# Substitutions in a minibinder against phosphoribosyl-AMP cyclohydrolase

The target is phosphoribosyl-AMP cyclohydrolase: MITIDFQKMGGLIPAIIQDHATNEVLMVAFMDEKTLNLTLESGKTWFFSRSRNKYWMKGEESGNTQEVVEVLTDCDADAVVIKVKQNGPAACHTGNRSCFYVRWEDGQWVEHSEPLFDPAEVYKK

The starting minibinder is: GIPYENLLPGYQVYVDAMDAFRAAGGDPDDHVAFDRFYEAYLRRKKARGEPLSDMLLFMLDYFDAR

The two are predicted to dock like this:
């Protein structure tokens, strides 16, 4: 029996979110045991925000929710990959499809995609 | 990876809700419609006293608080 190791990182594990159809990495966030169980039981991704000290469901305000398709852990059971059906165009609060829209090119960091919606229009609070 | 139907009993409720949505003529790609249906599905189970996991009950309380 494999048990997820939350102890290594102070109660949290990194969760890598991947588009189930393209394998594009969409975002990375953190889960404690409760948000992992919420994710596994509800079929929607839930995360713990250390900066806000709160639980949240991805897309709860925007509607850009993530439906769980497959969950994998690594050999040490201290991280998860969650393959999702990404509802809506963008996984990132910046409006980009992926949070990984900045590329190292020719000695500098360069944005390589544009927002798909105006974040100020969606996240006005 | 592990088939999702073998994860947790609470996930079976999600699967059952999707099956019910499709049976009612719902389009599985209409995520707004499904999300509304799923929340209503869970609230009906709660109102009828049918079993829901602690995680799904937490989720309903979370949505009530927003």

All structures and changes in binding described here come from a computational model and have not been measured.

1. The first variant makes G1M in the starting design, which serves as the baseline. Binder G1 lies in a loop at the start of the chain and only grazes target L72. The binder with G1M is predicted to underperform the baseline, so glycine stays. The variant cannot be placed reliably on the target, and so faint an original contact does not explain the loss.

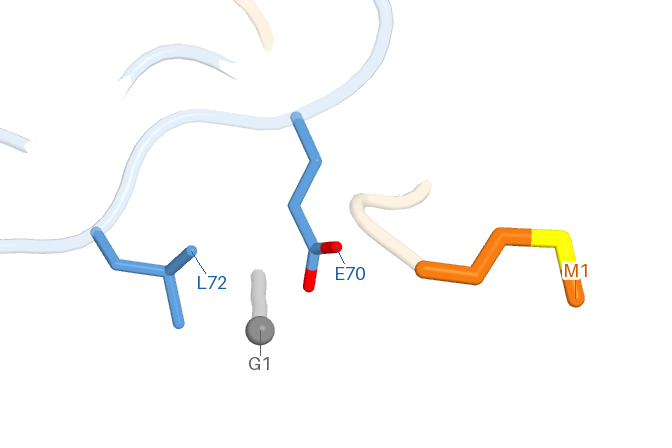
G1M laid onto the baseline pose, with the old side chain in gray, the new one in orange and target E70 and L72 in blue. Dashes in these pictures mark polar contacts in a single prediction; only those that persist from model to model count as bonds in the text.

2. Y14E replaces a helix 1 tyrosine that rests against target S42 and G43 and hydrogen-bonds to target E67. Carrying Y14E, the binder is greatly impaired in predicted binding, and Y14 is kept. No dependable bound structure emerges. A plausible reading is that glutamate gives up the ring's packing surface while bringing a negative charge toward the acidic E67.

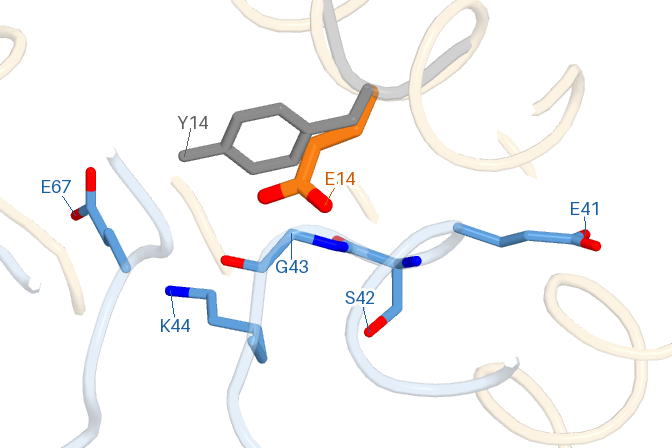
Y14E superimposed on the baseline pose, with target E41, S42, G43, K44 and E67.

3. M18I/H31E changes two helices at once. Binder M18, in helix 1, just reaches target E67, while H31, in helix 2, lies against target N87. The variant probably binds less strongly, according to the model, and neither substitution is retained. Its position on the target is uncertain. Glutamate may be a poor replacement for the histidine ring, or the β-branched isoleucine may suit the helix less well, but the two effects cannot be separated.

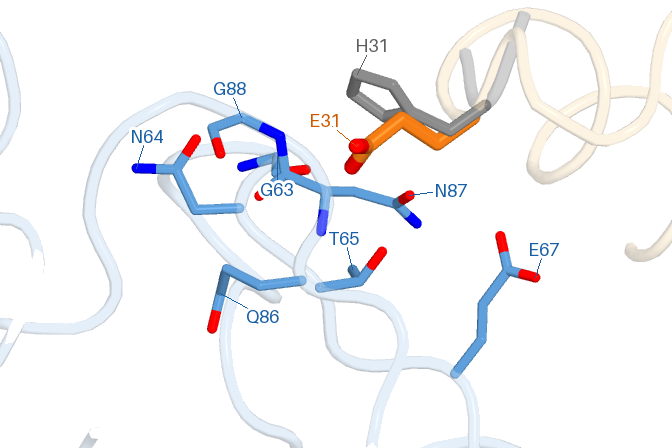
H31E laid onto the baseline pose, among target G63, N64, T65, E67, Q86, N87 and G88.

4. F58G removes a helix 3 side chain that sits against target K34 and L38. The variant's modelled engagement with the target fades sharply, so the baseline stands. The model finds no convincing way to seat it. Phenylalanine can cover both a leucine and the hydrocarbon stem of a lysine, whereas glycine probably leaves that patch bare and may also loosen the helix.

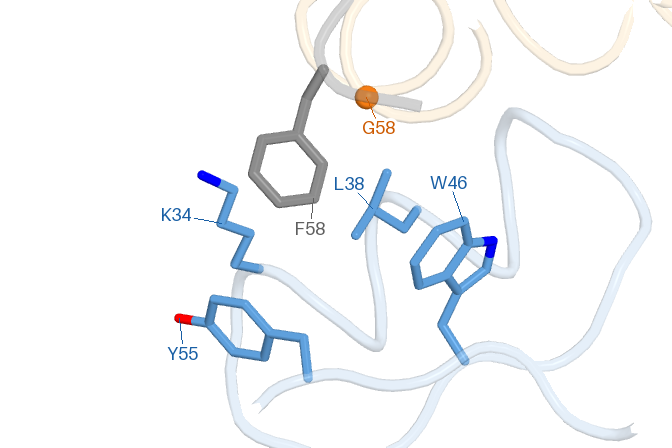
F58G overlaid on the baseline pose, with target K34, L38, W46 and Y55.

5. Y62M/F63I exchanges neighboring aromatics in helix 3. Binder Y62 contacts target W46 and E60 and hydrogen-bonds to the latter, while F63 leans on target M57. The pair seems to diminish predicted affinity and is set aside. The new contacts cannot be assigned with confidence. Both replacements are hydrophobic, which suggests that ring shape or the tyrosine hydroxyl matters here, although neither substitution can be blamed individually.

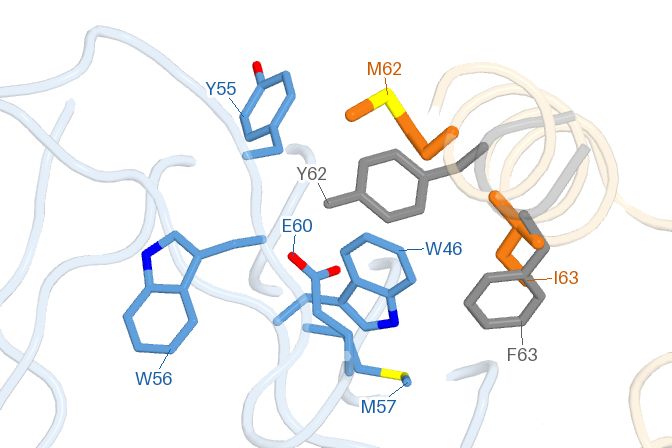
Y62M/F63I beside target W46, Y55, W56, M57 and E60.

6. D29L alters a binder loop residue that forms a salt bridge with target K85. The binder with D29L is expected to fall short of the baseline, and aspartate remains. There is no reliable pose to inspect. Leucine cannot pair with lysine's charge, and a nonpolar side chain may also be less comfortable in this loop, so either effect could contribute.

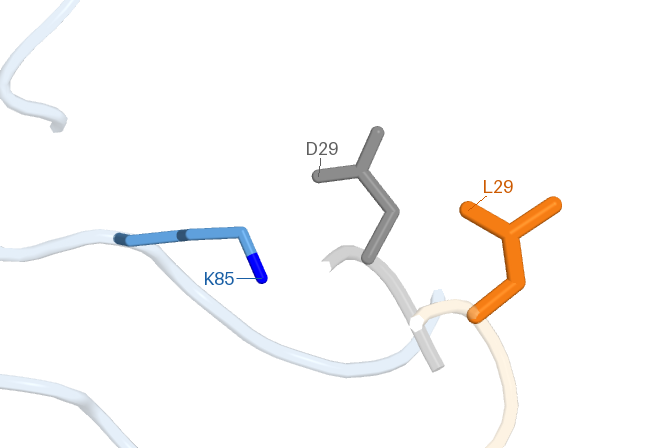
D29L next to target K85.

7. M18H returns to the helix 1 methionine that lightly brushes target E67. Carrying M18H, the binder is improved in computed binding and becomes the new baseline. H18 hydrogen-bonds to E67, so the likely gain comes from offering the carboxylate a donor, which neither methionine nor the earlier isoleucine side chain can do. The salt bridge between binder D29 and target K85 disappears, suggesting that it is not essential.

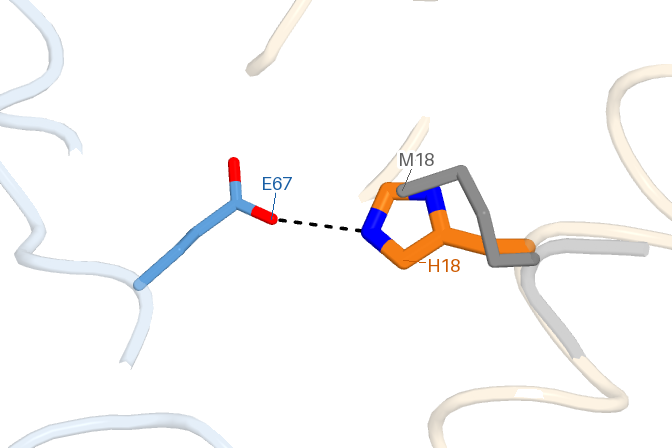
M18H next to target E67.

8. L8H/Y38W changes a loop leucine that rests on target L40 and a helix 2 tyrosine that hydrogen-bonds to the backbone of target S42. The variant is predicted to bind far less strongly, and the baseline keeps M18H alone. Binder H8 now contacts and hydrogen-bonds to target E41, while W38 lies against S42 without the backbone bond. The new interactions apparently fail to repay those lost, though how the cost divides between the sites is unknown.

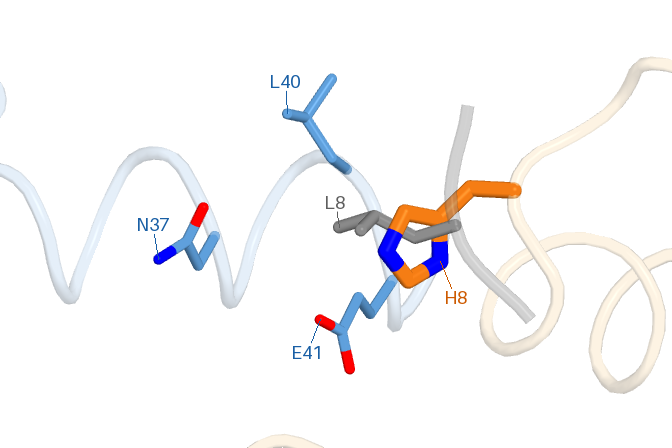
L8H with target N37, L40 and E41.

9. L7E/L8E places two glutamates in that same binder loop. L7 has no consistent partner on the target, and L8 contacts target L40. The variant's predicted engagement drops steeply, and both leucines stay. No trustworthy pose is available. Two negative charges near target E41 could be repulsive, and losing the leucines might also disturb the binder's own packing.

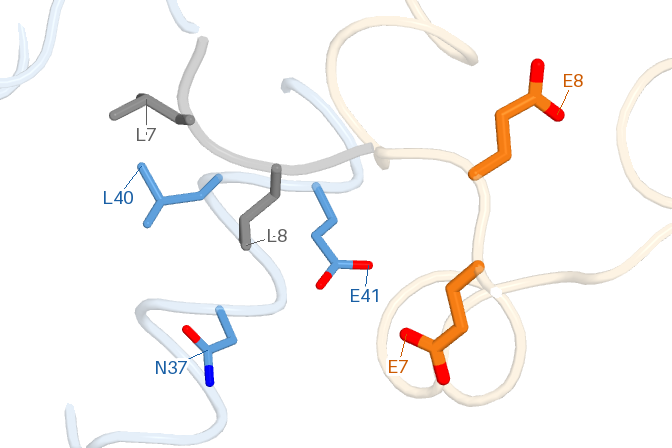
L7E/L8E laid onto the baseline pose, with target N37, L40 and E41.

10. Y11G removes a helix 1 ring that lies against target L40 and G43, at a residue whose backbone hydrogen-bonds to the backbone of target E41. Y11G seems to diminish modelled affinity severely and is discarded. The binder no longer settles into a well-defined position. Glycine could still make a backbone bond in principle, so the likelier causes are lost ring packing and a more flexible main chain.

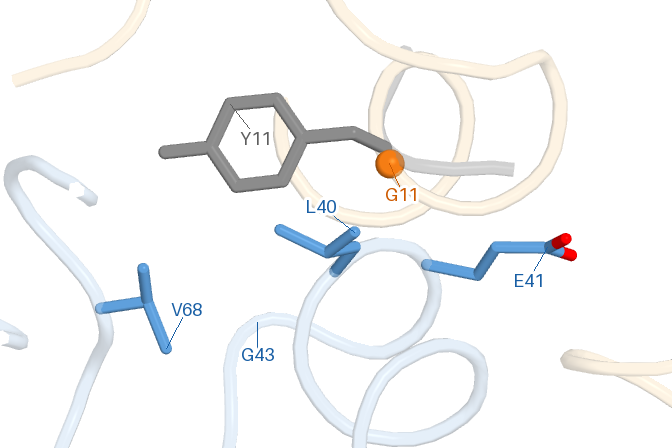
Y11G superimposed on the baseline pose, with target L40, E41, G43 and V68.

11. D16E lengthens an acidic side chain in helix 1 that has no lasting contact with the target. The binder with D16E underperforms the baseline in the prediction, so D16 is retained. E16 finds no regular partner either, and the contacts leave this result unexplained.

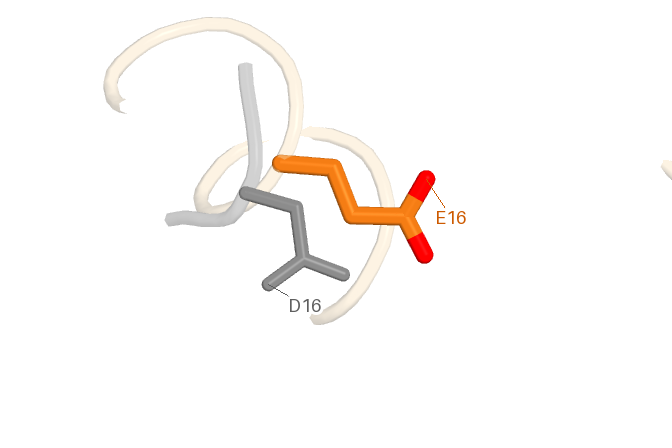
D16E on the binder, with no target residue near enough to be drawn.

12. Y38H puts a smaller ring in place of the helix 2 tyrosine that bonds to the backbone of target S42. Carrying Y38H, the binder is impaired in predicted binding, and the baseline is unchanged. H38 only skims target S42 and K44, and the hydrogen bond is gone. Tryptophan also failed to make that bond, so the position probably depends on tyrosine's particular reach and hydroxyl placement.

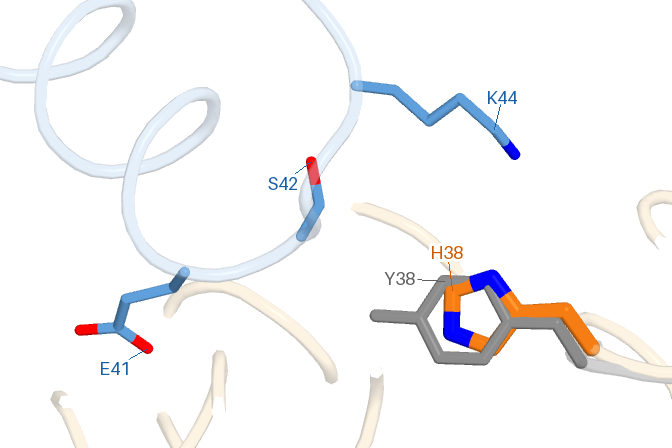
Y38H with target E41, S42 and K44.

13. Y62L replaces the helix 3 tyrosine that contacts target W46 and E60 and hydrogen-bonds to E60. The variant is computed to bind much less strongly and is not carried forward. L62 keeps only the W46 contact, and binder R66 loses a hydrogen bond to the E60 backbone. New packing of binder Y4 against target L40, and of binder F63 against W46, evidently does not compensate. Together with the earlier methionine variant, this suggests that position 62 benefits from a ring with a polar tip.

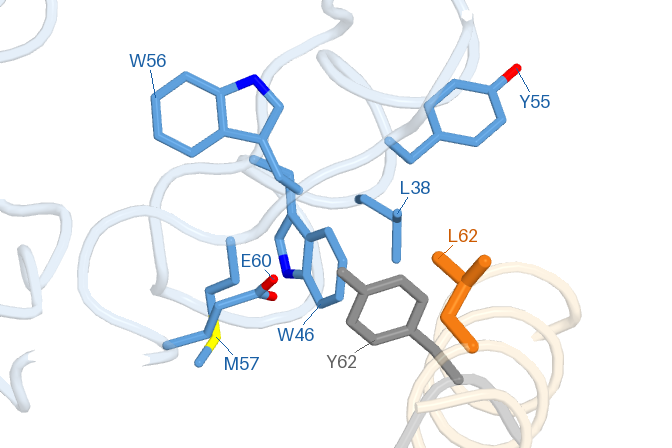
Y62L among target L38, W46, Y55, W56, M57 and E60.

14. M55A shortens a helix 3 residue that spreads across target K34, N37, L38 and E41. The variant's engagement with the target likely intensifies, by the model's estimate, and M55A joins M18H in the baseline. A55 still meets L38 and E41, the backbone of binder G10 gains a hydrogen bond to E41, and binder F58 now reaches target W46. Alanine may let the binder seat better. That apparently outweighs losing the bond from binder R66 to the target E60 backbone and bringing binder D35 near the like-charged target E67.

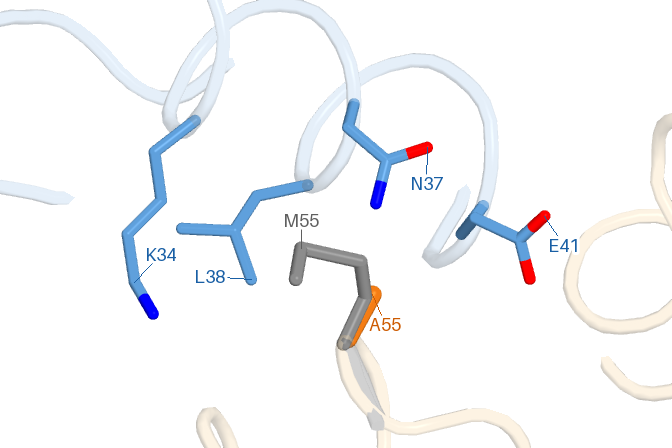
M55A with target K34, N37, L38 and E41.

15. Y11F deletes just the hydroxyl of binder Y11. In the current baseline, this helix 1 residue contacts target G43, shares a backbone hydrogen bond with target E41 and also bonds to the backbone of target V68. Y11F seems to lower predicted affinity, so tyrosine stays. F11 preserves the G43 and E41 interactions but loses the V68 bond. That loss is the likely cause, since the decline occurs even though binder Y62 gains a bond to the target Y55 backbone and binder D35 no longer crowds target E67.

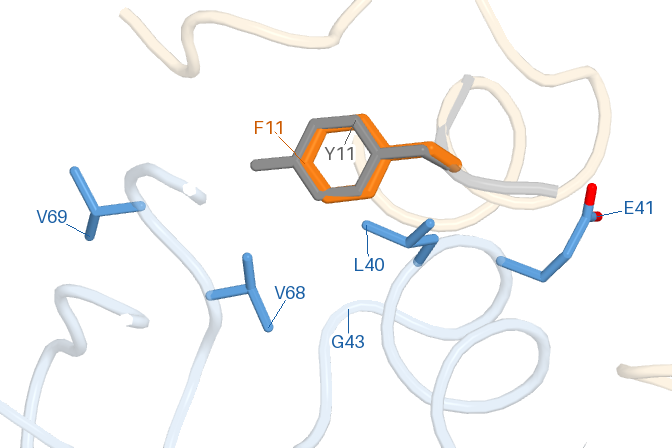
Y11F with target L40, E41, G43, V68 and V69.

16. M59A trims a helix 3 methionine that touches both target S42 and W46. The binder with M59A is predicted to fall far below the baseline, and M59 is kept. A59 retains W46 but no longer reaches S42. Binder F58 also loses W46, while F63 picks it up, and the close approach of binder D35 to target E67 is relieved. Methionine's length probably fills space between S42 and W46 that alanine leaves empty. The same truncation thus has opposite effects at positions 55 and 59, about one helical turn apart.

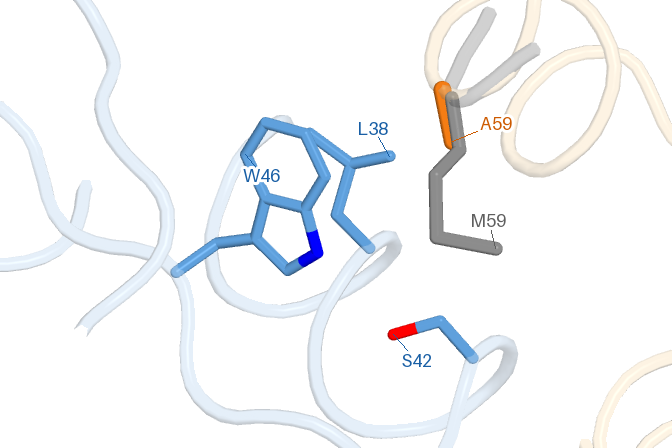
M59A with target L38, S42 and W46.

17. Y11F/V32R combines removal of the hydroxyl that bonds to target V68 with a substitution at binder V32, a helix 2 residue lacking any stable target contact. Carrying both, the binder is impaired in modelled binding, and the pair is not adopted. R32 hydrogen-bonds to the backbone of target S62 and lies against target G63. F11 again keeps target E41 and G43 but loses V68, and binder D35 again ceases to crowd target E67. The arginine's contacts appear insufficient to offset the missing hydroxyl.

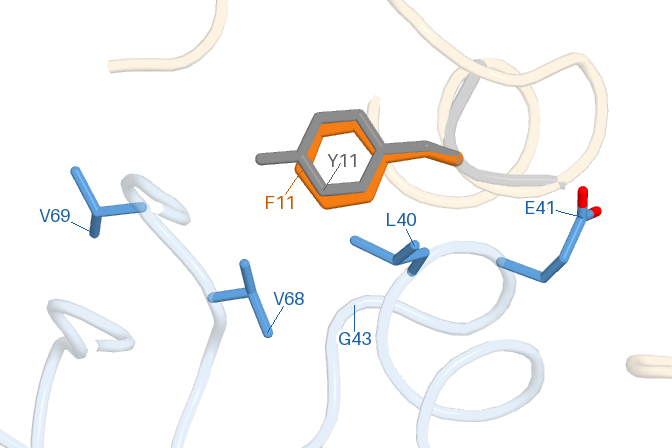
The Y11F substitution of Y11F/V32R, with target L40, E41, G43, V68 and V69.

18. L8A/V32R shortens the loop leucine that rests on target L40 and puts arginine in place of the unengaged helix 2 valine. The variant probably binds more strongly, according to the model, and becomes the baseline. A8 makes only glancing contact with target L40 and E41, while R32 again bonds to the backbone of target S62. Arginine's reach is a plausible source of the gain, but neither substitution is tested alone, and the smaller residue at position 8 may also contribute.

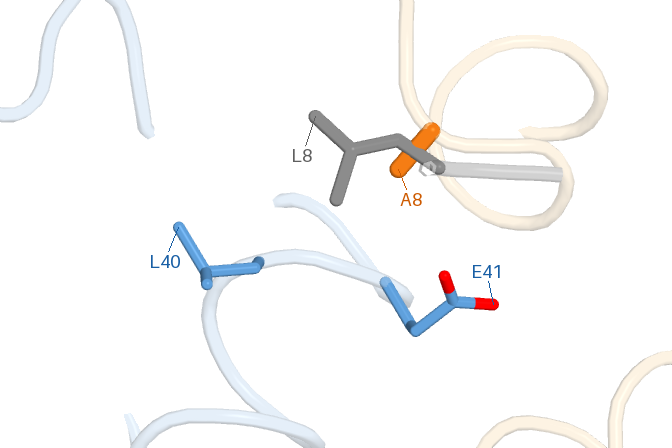
L8A with target L40 and E41.

The best design overall carries L8A/M18H/V32R/M55A. It is predicted to bind far better than the starting design, and its interface is modelled with confidence.

Its sequence is: GIPYENLAPGYQVYVDAHDAFRAAGGDPDDHRAFDRFYEAYLRRKKARGEPLSDALLFMLDYFDAR

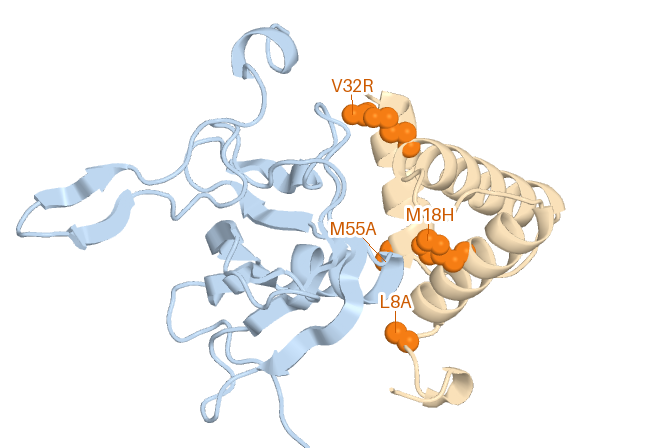
The whole final complex, with the target in pale blue, the binder in pale orange and the side chains that differ from the start as orange spheres.

The predictions favor a binder that covers the target surface around L38, E41, S42, G43 and W46 while supplying well-placed hydrogen bonds. Tyrosine is preferred at binder positions 11, 14, 38 and 62, where it bonds respectively to the target's V68 backbone, E67, S42 backbone and E60. In helix 3, the model favors substantial hydrophobic side chains at F58 and M59, beside a small residue at position 55.

Around this core, the predictions favor a donor such as histidine at binder position 18, facing target E67. Arginine at binder position 32, reaching the target S62 backbone, is favored in combination with alanine at position 8. Binder D35, which pairs with target K44 and T65, and binder S53, which bonds to target E41, remain in the interface, though their importance is untested. The predictions argue against placing new acidic residues near target E41 or E67, reducing interface aromatics to glycine, shortening M59 to alanine, or exchanging the hydrogen-bonding tyrosines for side chains that cannot reach the same partners.